# Designing a Minibinder Against a VapC Toxin

The target was a type II toxin-antitoxin system VapC family toxin from Glycomyces.

Target sequence: MFLVDVNILVYAVNADHERHKATLDWLDGQLNGRGKTVGLPWENLVGFMRIMTNPRIFRRPLTSEKAWDQVDRWLDSSGAWVPTPGPGHRNVLERIMRTERPTVKLVPDAHLVALAIEHGLTIASADTGFAGFSEVRWIDPTRTDP

Starting minibinder: SALAKMSGLPEKKLENHALDLMILILTKDGEVDEAAFARDKGLSPVQFMAVKILAERRLAGEDDDQ

Predicted structure:
């Protein structure tokens, strides 16, 4: 079971990126699998839409409607669900901040790490910074090597 | 482009690396581990500088060399 980071979502849609095919194939396989294996937190879905609609990033960005249509399709998939902070989230985040003591560069990721730990999820991301958190499992599905 | 010529990176590689860096800048509130990025991508200092200049120009709304 996975928590999917923004970069994976961007690669899955951006056909011009070298990581696209591997990422799309992986994500599609998870979304169409049995059970709720693909955690899509709202902050990552919003991050995806913010990036894909940004004319400073893409010469032909998605419209807001098209970005939403993509999010809607993912959420309609049998494998998709939205993990949210539960009552224990504060305690998990406290433990991460006290024991992992992330550097300033890793603090932005601590929330996603806590969410993944709370729900027993593996982080799927191309961001190697997640290797800096010992309590969470991390994979990079953008690699073509199984 | 001038950045591709300066760095020796193919235009497509330069664009892909710049996109990757822009995603990190936006999702990390500018707290990007630049050394780790360059190492993970196999970029020389000149190549990374070209990627960084392109990413920052685009986020600032400028791209005069394109």
């Amino acid at each position: 079971m996975f928590l999917v980071d923004v970069n994976i979502l961007v690669y899955a849609v951006n056909a011009d990126h070298e990581r696209h095919k591997a990422t799309l194939d992986w994500l599609d396989g998870q979304l169409n699998g049995r059970g709720k294996t693909v955690g899509l937190p709202w902050e990552n879905l919003v991050g995806f839409m913010r990036i894909m609609t940004n004319p400073r990033i893409f010469r032909r960005p998605l419209t807001s409607e098209k970005a939403w249509d993509q999010v809607d399709r993912w959420l309609d998939s049998s494998g998709a669900w939205v993990p949210t902070p539960g009552p224990g989230h504060r305690n998990v985040l406290e433990r991460i901040m006290r024991t992992e003591r992330p550097t300033v560069k890793l603090v932005p990721d601590a929330h996603l790490v806590a969410l993944a730990i709370e729900h027993g999820l593996t982080i799927a991301s191309a961001d190697t910074g997640f290797a800096g958190f010992s309590e969470v499992r991390w994979i990079d599905p953008t690699r073509t090597d199984p | 482009s001038a950045l591709a010529k300066m760095s020796g990176l193919p235009e497509k590689k330069l664009e892909n690396h710049a996109l990757d860096l822009m995603i990190l800048i936006l999702t990390k509130d500018g707290e990007v581990d630049e050394a780790a990025f360059a190492r993970d991508k196999g970029l020389s200092p000149v190549q990374f500088m070209a990627v960084k200049i392109l990413a920052e120009r685009r986020l600032a709304g400028e791209d005069d060399d394109q």

All structures and binding effects described here were computed, not measured.

## The binder's second helix and its tail

The first design made the replacement N16D, which was predicted to boost binding. In the binder's second helix, N16 had rested against target H17. The aspartate kept that contact and added a hydrogen bond to the backbone of target E18. A carboxylate is a strong acceptor for backbone NH groups, which may have outweighed its closeness to the negative side chain of E18. Elsewhere, binder L26 gained contact with target R50, and binder D33 lost a salt bridge to target K105. This design became the running best.

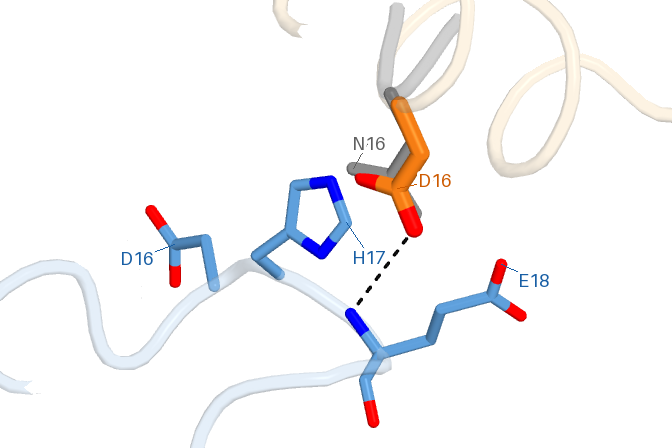
N16D beside target D16, H17 and E18, with the old side chain in gray, the new one in orange and target residues in blue. These views use one predicted model apiece and draw its polar contacts as dashes; the text goes by what most predictions agree on, which may be fewer bonds.

With D64E, computed binding stayed about level. D64, in the binder's tail, had formed a salt bridge with target R59, whereas the longer glutamate found no lasting partner. Binder L26 also lost its contact with target R50. Exposed salt bridges compete with water and often contribute little, which may have been true here. The running best kept D64.

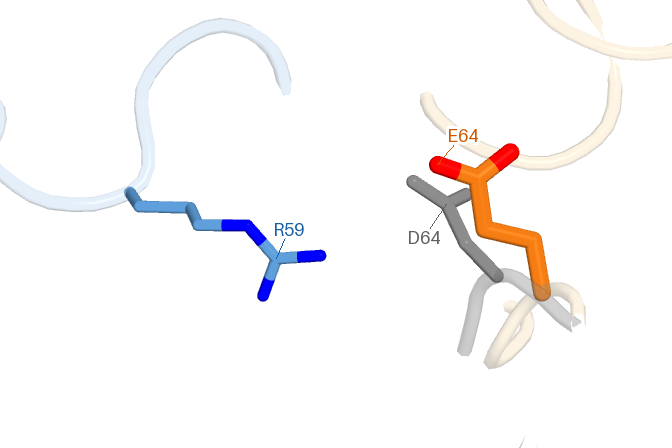
D64E shown with target R59.

D16H brought a large predicted loss and was dropped. The histidine lay against target H17 and E18 and formed a hydrogen bond to the backbone of target D16. However, the aspartate's bond to the target E18 backbone was gone, as was one from binder K12 to the target D16 backbone. Although histidine removed the clash of negative charges, this loop seemed to prefer a compact acceptor to a bulkier ring.

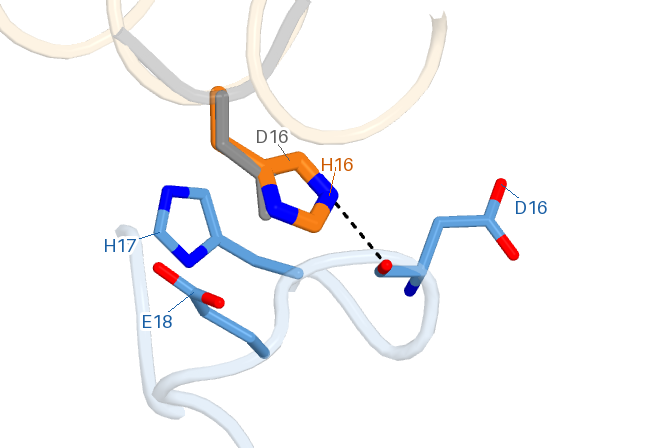
D16H shown with target D16, H17 and E18.

The calculation was largely indifferent to D64Q, so the running best stood. The neutral glutamine gave up the salt bridge to target R59 and made no steady contact in its place, while binder L26 lost a backbone hydrogen bond to target R50. Both replacements at position 64 had broken the bridge at no evident cost, suggesting that the tail did little to hold the complex together.

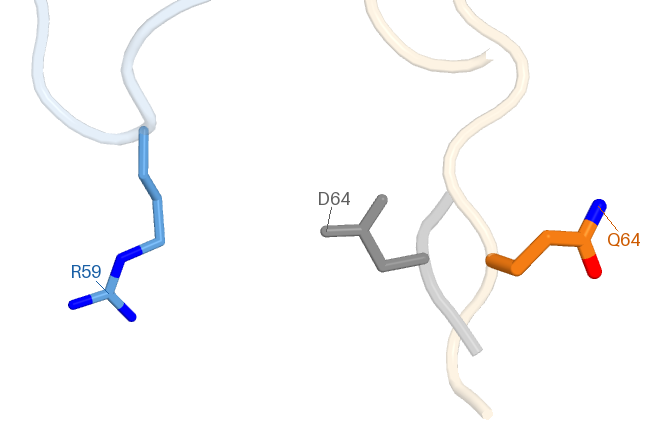
D64Q shown with target R59.

## The middle of the second helix and the adjoining loop

Computed binding went up with L24Q/E31N, and both replacements entered the running best. At position 24 in the second helix, glutamine only grazed target D127, as leucine had. In the following loop, binder E31 had brushed target V104 and K105, and asparagine did the same while also lightly touching target P108. Binder I23 gained contact with target N7, but binder L26 lost target R50 and binder D64 lost its bridge to target R59. These small shifts did not clearly explain the gain, and neither replacement was tried alone.

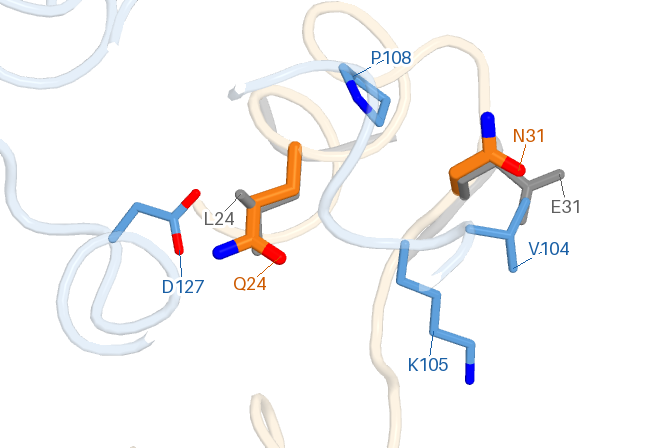
L24Q/E31N shown with target V104, K105, P108 and D127.

L19F left predicted binding essentially unchanged. Binder L19, in the second helix, had leaned on target F58. The larger phenylalanine kept that partner and also reached target V10, Y11, N14, H17 and I57. Binder D16 gained a backbone hydrogen bond to target H17, while binder I23 lost contact with target V10. The ring may partly have taken over surface that its neighbor already covered, a reminder that a wider footprint need not improve a design. Leucine was retained.

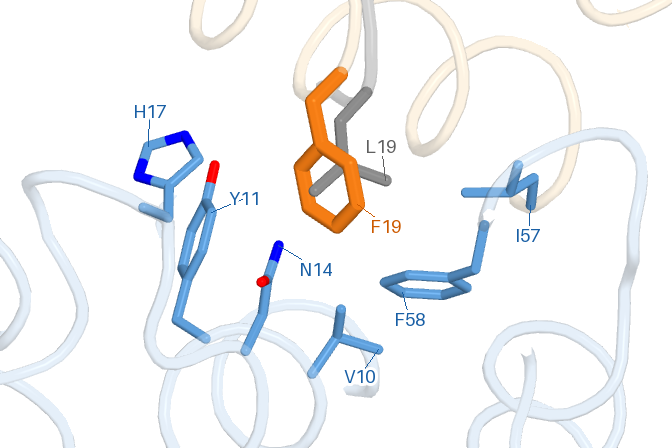
L19F shown with target V10, Y11, N14, H17, I57 and F58.

L26V gave neither a clear predicted gain nor a loss, and was not kept. Farther along the same helix, binder L26 had sat against target I57, and the shorter valine met target I51 instead. Binder L59 picked up a contact with target I57. One hydrophobic contact had been exchanged for another, apparently of similar worth.

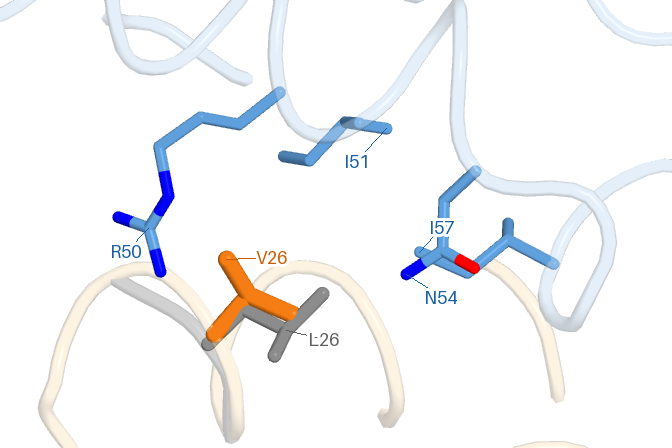
L26V shown with target R50, I51, N54 and I57.

The pair D33Y/R58Y was strongly disfavored by the calculation and was discarded. Binder D33, in the loop after the second helix, had rested against target K105, and tyrosine did likewise. In the fourth helix, binder R58 had only skimmed target R56, while its replacement skimmed target R56 and I57. The contacts offered little explanation for so large a drop. Losing a negative charge near the lysine could have mattered, as could effects on the binder's own fold, but the two replacements could not be separated.

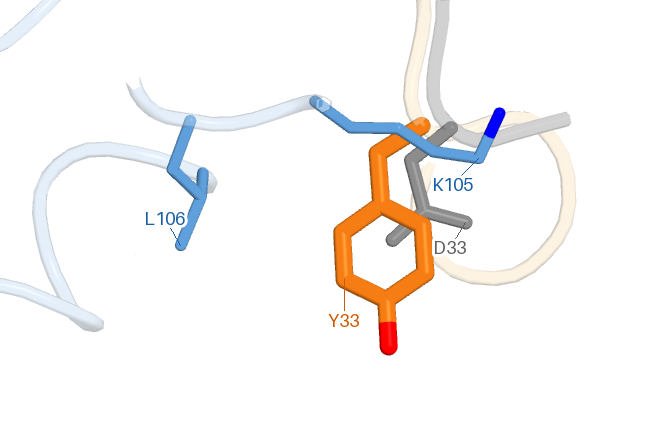
D33Y shown with target K105 and L106.

I23H/V32Y was predicted to diminish binding sharply, and the running best was unchanged. Binder I23, in the middle of the second helix, had nestled against target N7, V10 and I51, while binder V32 in the loop had only just reached target K105. After the replacements, the binder could not be placed reliably on the target, so no new contacts could be read. Burying a polar histidine against valine and isoleucine was a plausible cause, although the tyrosine may also have contributed.

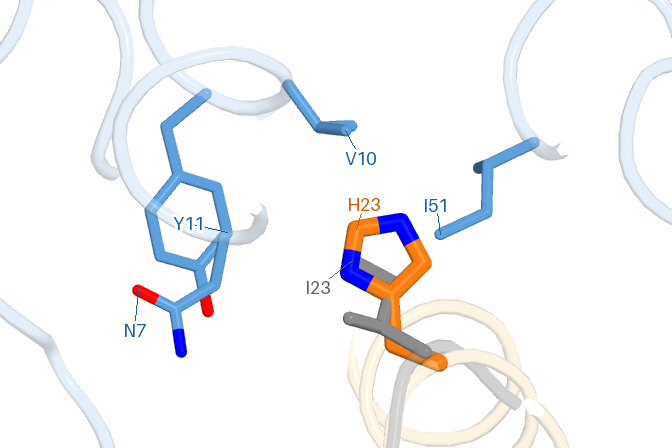
I23H shown with target N7, V10, Y11 and I51.

## Where the second helix meets the target's loops and hydrophobic patch

Computed binding fell steeply with D16L/L26G, and neither replacement was carried forward. Leucine at binder position 16 touched target H17 and E18, but its side chain could not accept the hydrogen bond from the E18 backbone. The bond from binder K12 to the target D16 backbone vanished too, just as it had with histidine. Glycine at position 26 gave up the contact with target I57, making only a backbone hydrogen bond to target R50. Glycine also tends to destabilize helices, so either replacement, or both, could have caused the drop.

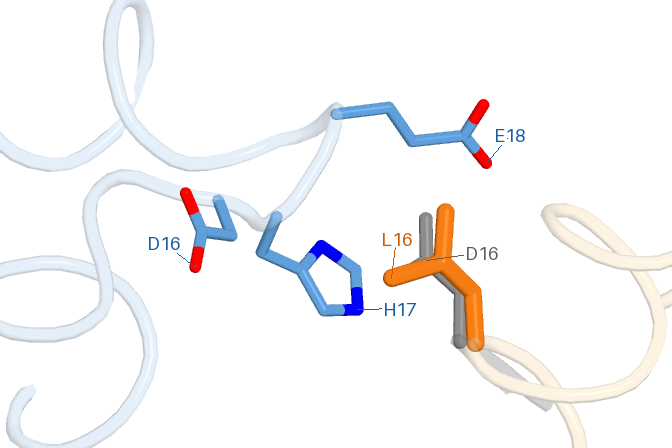
D16L shown with target D16, H17 and E18.

For L26I, the prediction hardly moved. Isoleucine preserved leucine's contact with target I57 and added one with target I51. Together with the valine result, this suggested that binder position 26 accepted branched hydrophobic side chains without much regard to their exact shape. The running best kept its leucine.

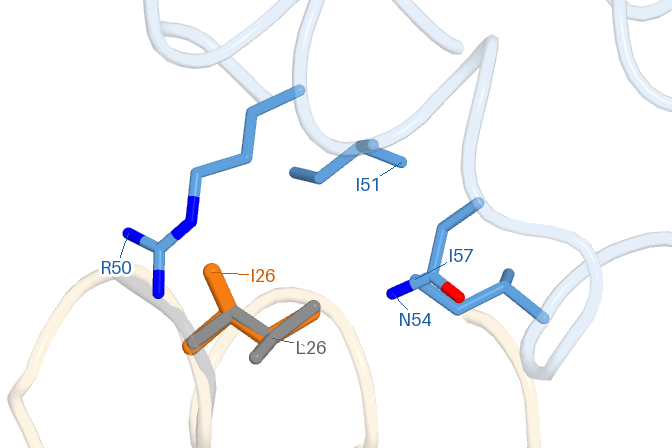
L26I shown with target R50, I51, N54 and I57.

I23F produced a large predicted loss and was set aside. Binder I23 had fitted against target N7, V10 and I51; phenylalanine kept V10 and I51 and met target Y11, but lost N7. Since the new side chain was still hydrophobic, size or shape was the likelier problem. A broad, flat ring may have kept the helix from seating closely, an explanation that would also fit the earlier design with histidine here.

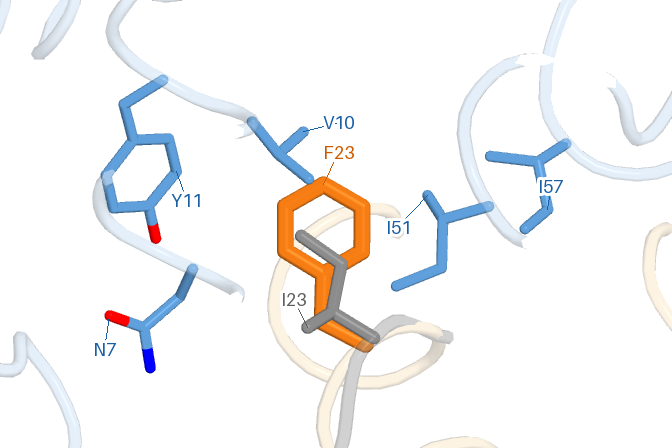
I23F shown with target N7, V10, Y11, I51 and I57.

The calculation disfavored L19E, so leucine stayed. Glutamate maintained the contact with target F58 and added a hydrogen bond to target N14. Binder R58 also gained hydrogen bonds to the backbone of target R56 and I57, while binder I23 lost touch with target N7. Leucine and phenylalanine had performed alike at position 19, so the site probably called for a nonpolar side chain. The new hydrogen bonds may not have repaid the cost of stripping water from a carboxylate beside that hydrophobic surface.

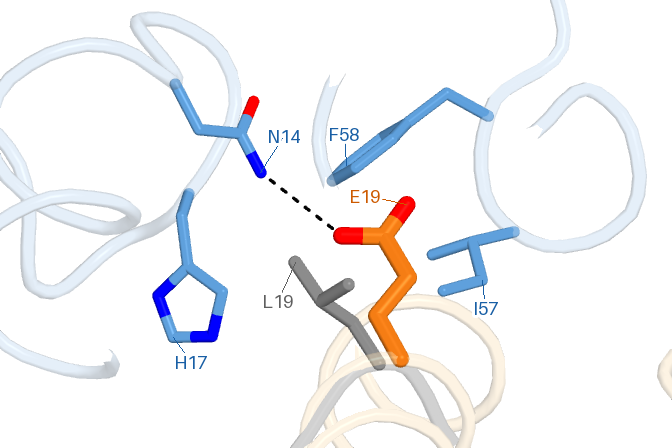
L19E shown with target N14, H17, I57 and F58.

Computed binding went down with D20S, which was not adopted. From the second helix, binder D20 had formed hydrogen bonds to target Y11 and H17 and had also lain against Y11. Serine kept only the hydrogen bond to Y11. The aspartate's greater reach and branched carboxylate probably let it span the two target side chains in a way that a short hydroxyl could not.

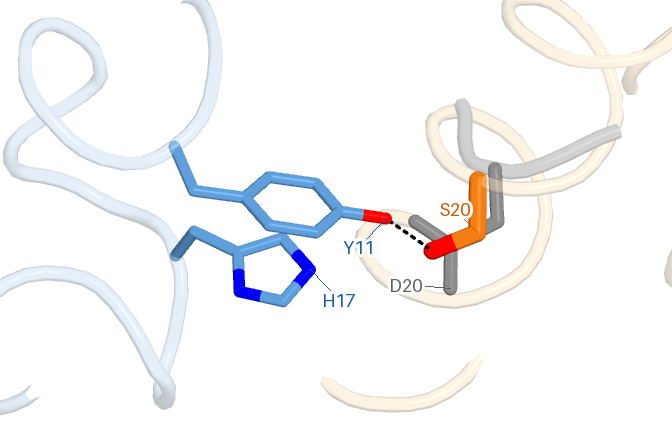
D20S shown with target Y11 and H17.

## The charged rim around target E18 and R19

The binder replacement H17R gave a predicted gain and joined the running best. The histidine, in the second helix, had made no consistent contact with the target. Arginine reached out to form a salt bridge with target E18, although this brought it near the positive target R19, and binder K13 lost its own bridge to E18. The glutamate had therefore changed partners. Arginine may have been the better one because its guanidinium group can pair closely with a carboxylate, and its charge may also have offset that of the neighboring binder D16.

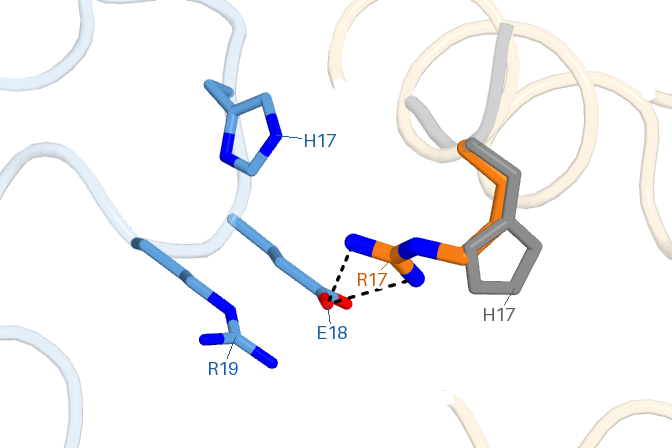
Binder H17R shown with target H17, E18 and R19.

K41R made no appreciable difference to computed binding, and lysine was kept. In the binder's third helix, K41 had sat close to target R19, and arginine left the same like charges side by side. Binder D16 gained a backbone hydrogen bond to target H17, with no evident benefit. Because the charge was conserved, this design did not show whether relieving the repulsion would help.

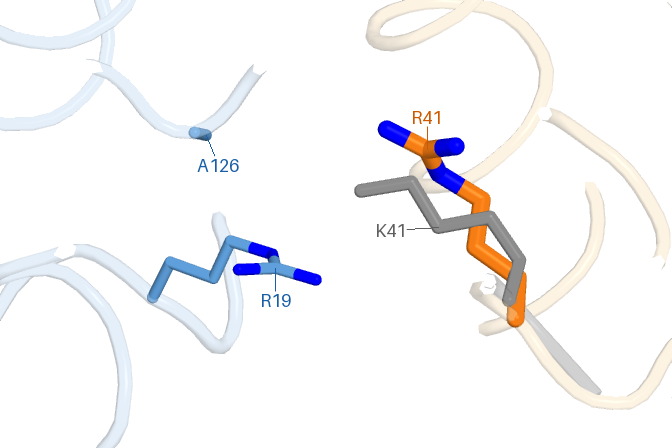
K41R shown with target R19 and A126.

## What the target asks of a binder

The best design overall carried N16D/H17R/L24Q/E31N. It showed a large predicted gain over the starting minibinder, and its interface was modelled with confidence.

Final sequence: SALAKMSGLPEKKLEDRALDLMIQILTKDGNVDEAAFARDKGLSPVQFMAVKILAERRLAGEDDDQ

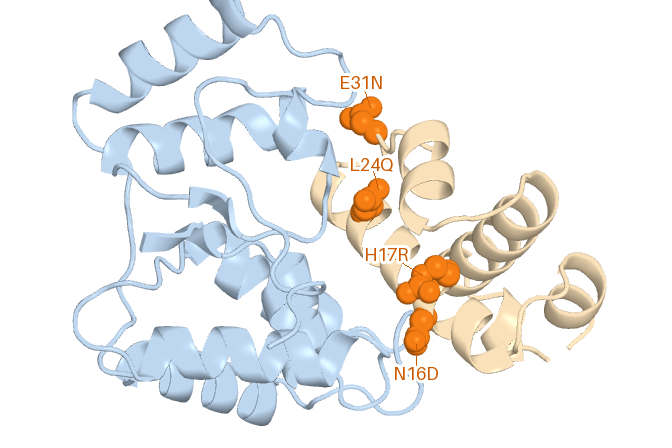
The whole final complex, with the target in pale blue, the binder in pale orange and side chains that differ from the start as orange spheres.

The binder's second helix carried most of the interface. Along its hydrophobic face, the predictions favored isoleucine at position 23, against target N7, V10, Y11 and I51. They allowed more freedom on either side: leucine or phenylalanine at position 19, next to target F58, and leucine, isoleucine or valine at position 26, next to target I51 and I57.

Among the polar positions, the predictions favored aspartate at binder position 16 for the target E18 backbone, arginine at 17 for the E18 side chain, and aspartate at 20 for target Y11 and H17. Binder Q24 and N31 were favored as a pair, whereas position 64 tolerated losing its salt bridge. Other contacts persisted but were never tested: binder M22 with target I57, binder T27 with target V6, binder K28 with target D109 and D127, and binder D40 with target T128.

The predictions argued against histidine at binder position 16, a negative charge at 19, a short serine at 20 and a bulky ring at 23, and against D33Y/R58Y, I23H/V32Y and D16L/L26G as combinations. Overall, they favored a closely fitted hydrophobic face bordered by polar side chains with the reach and charge to meet specific partners.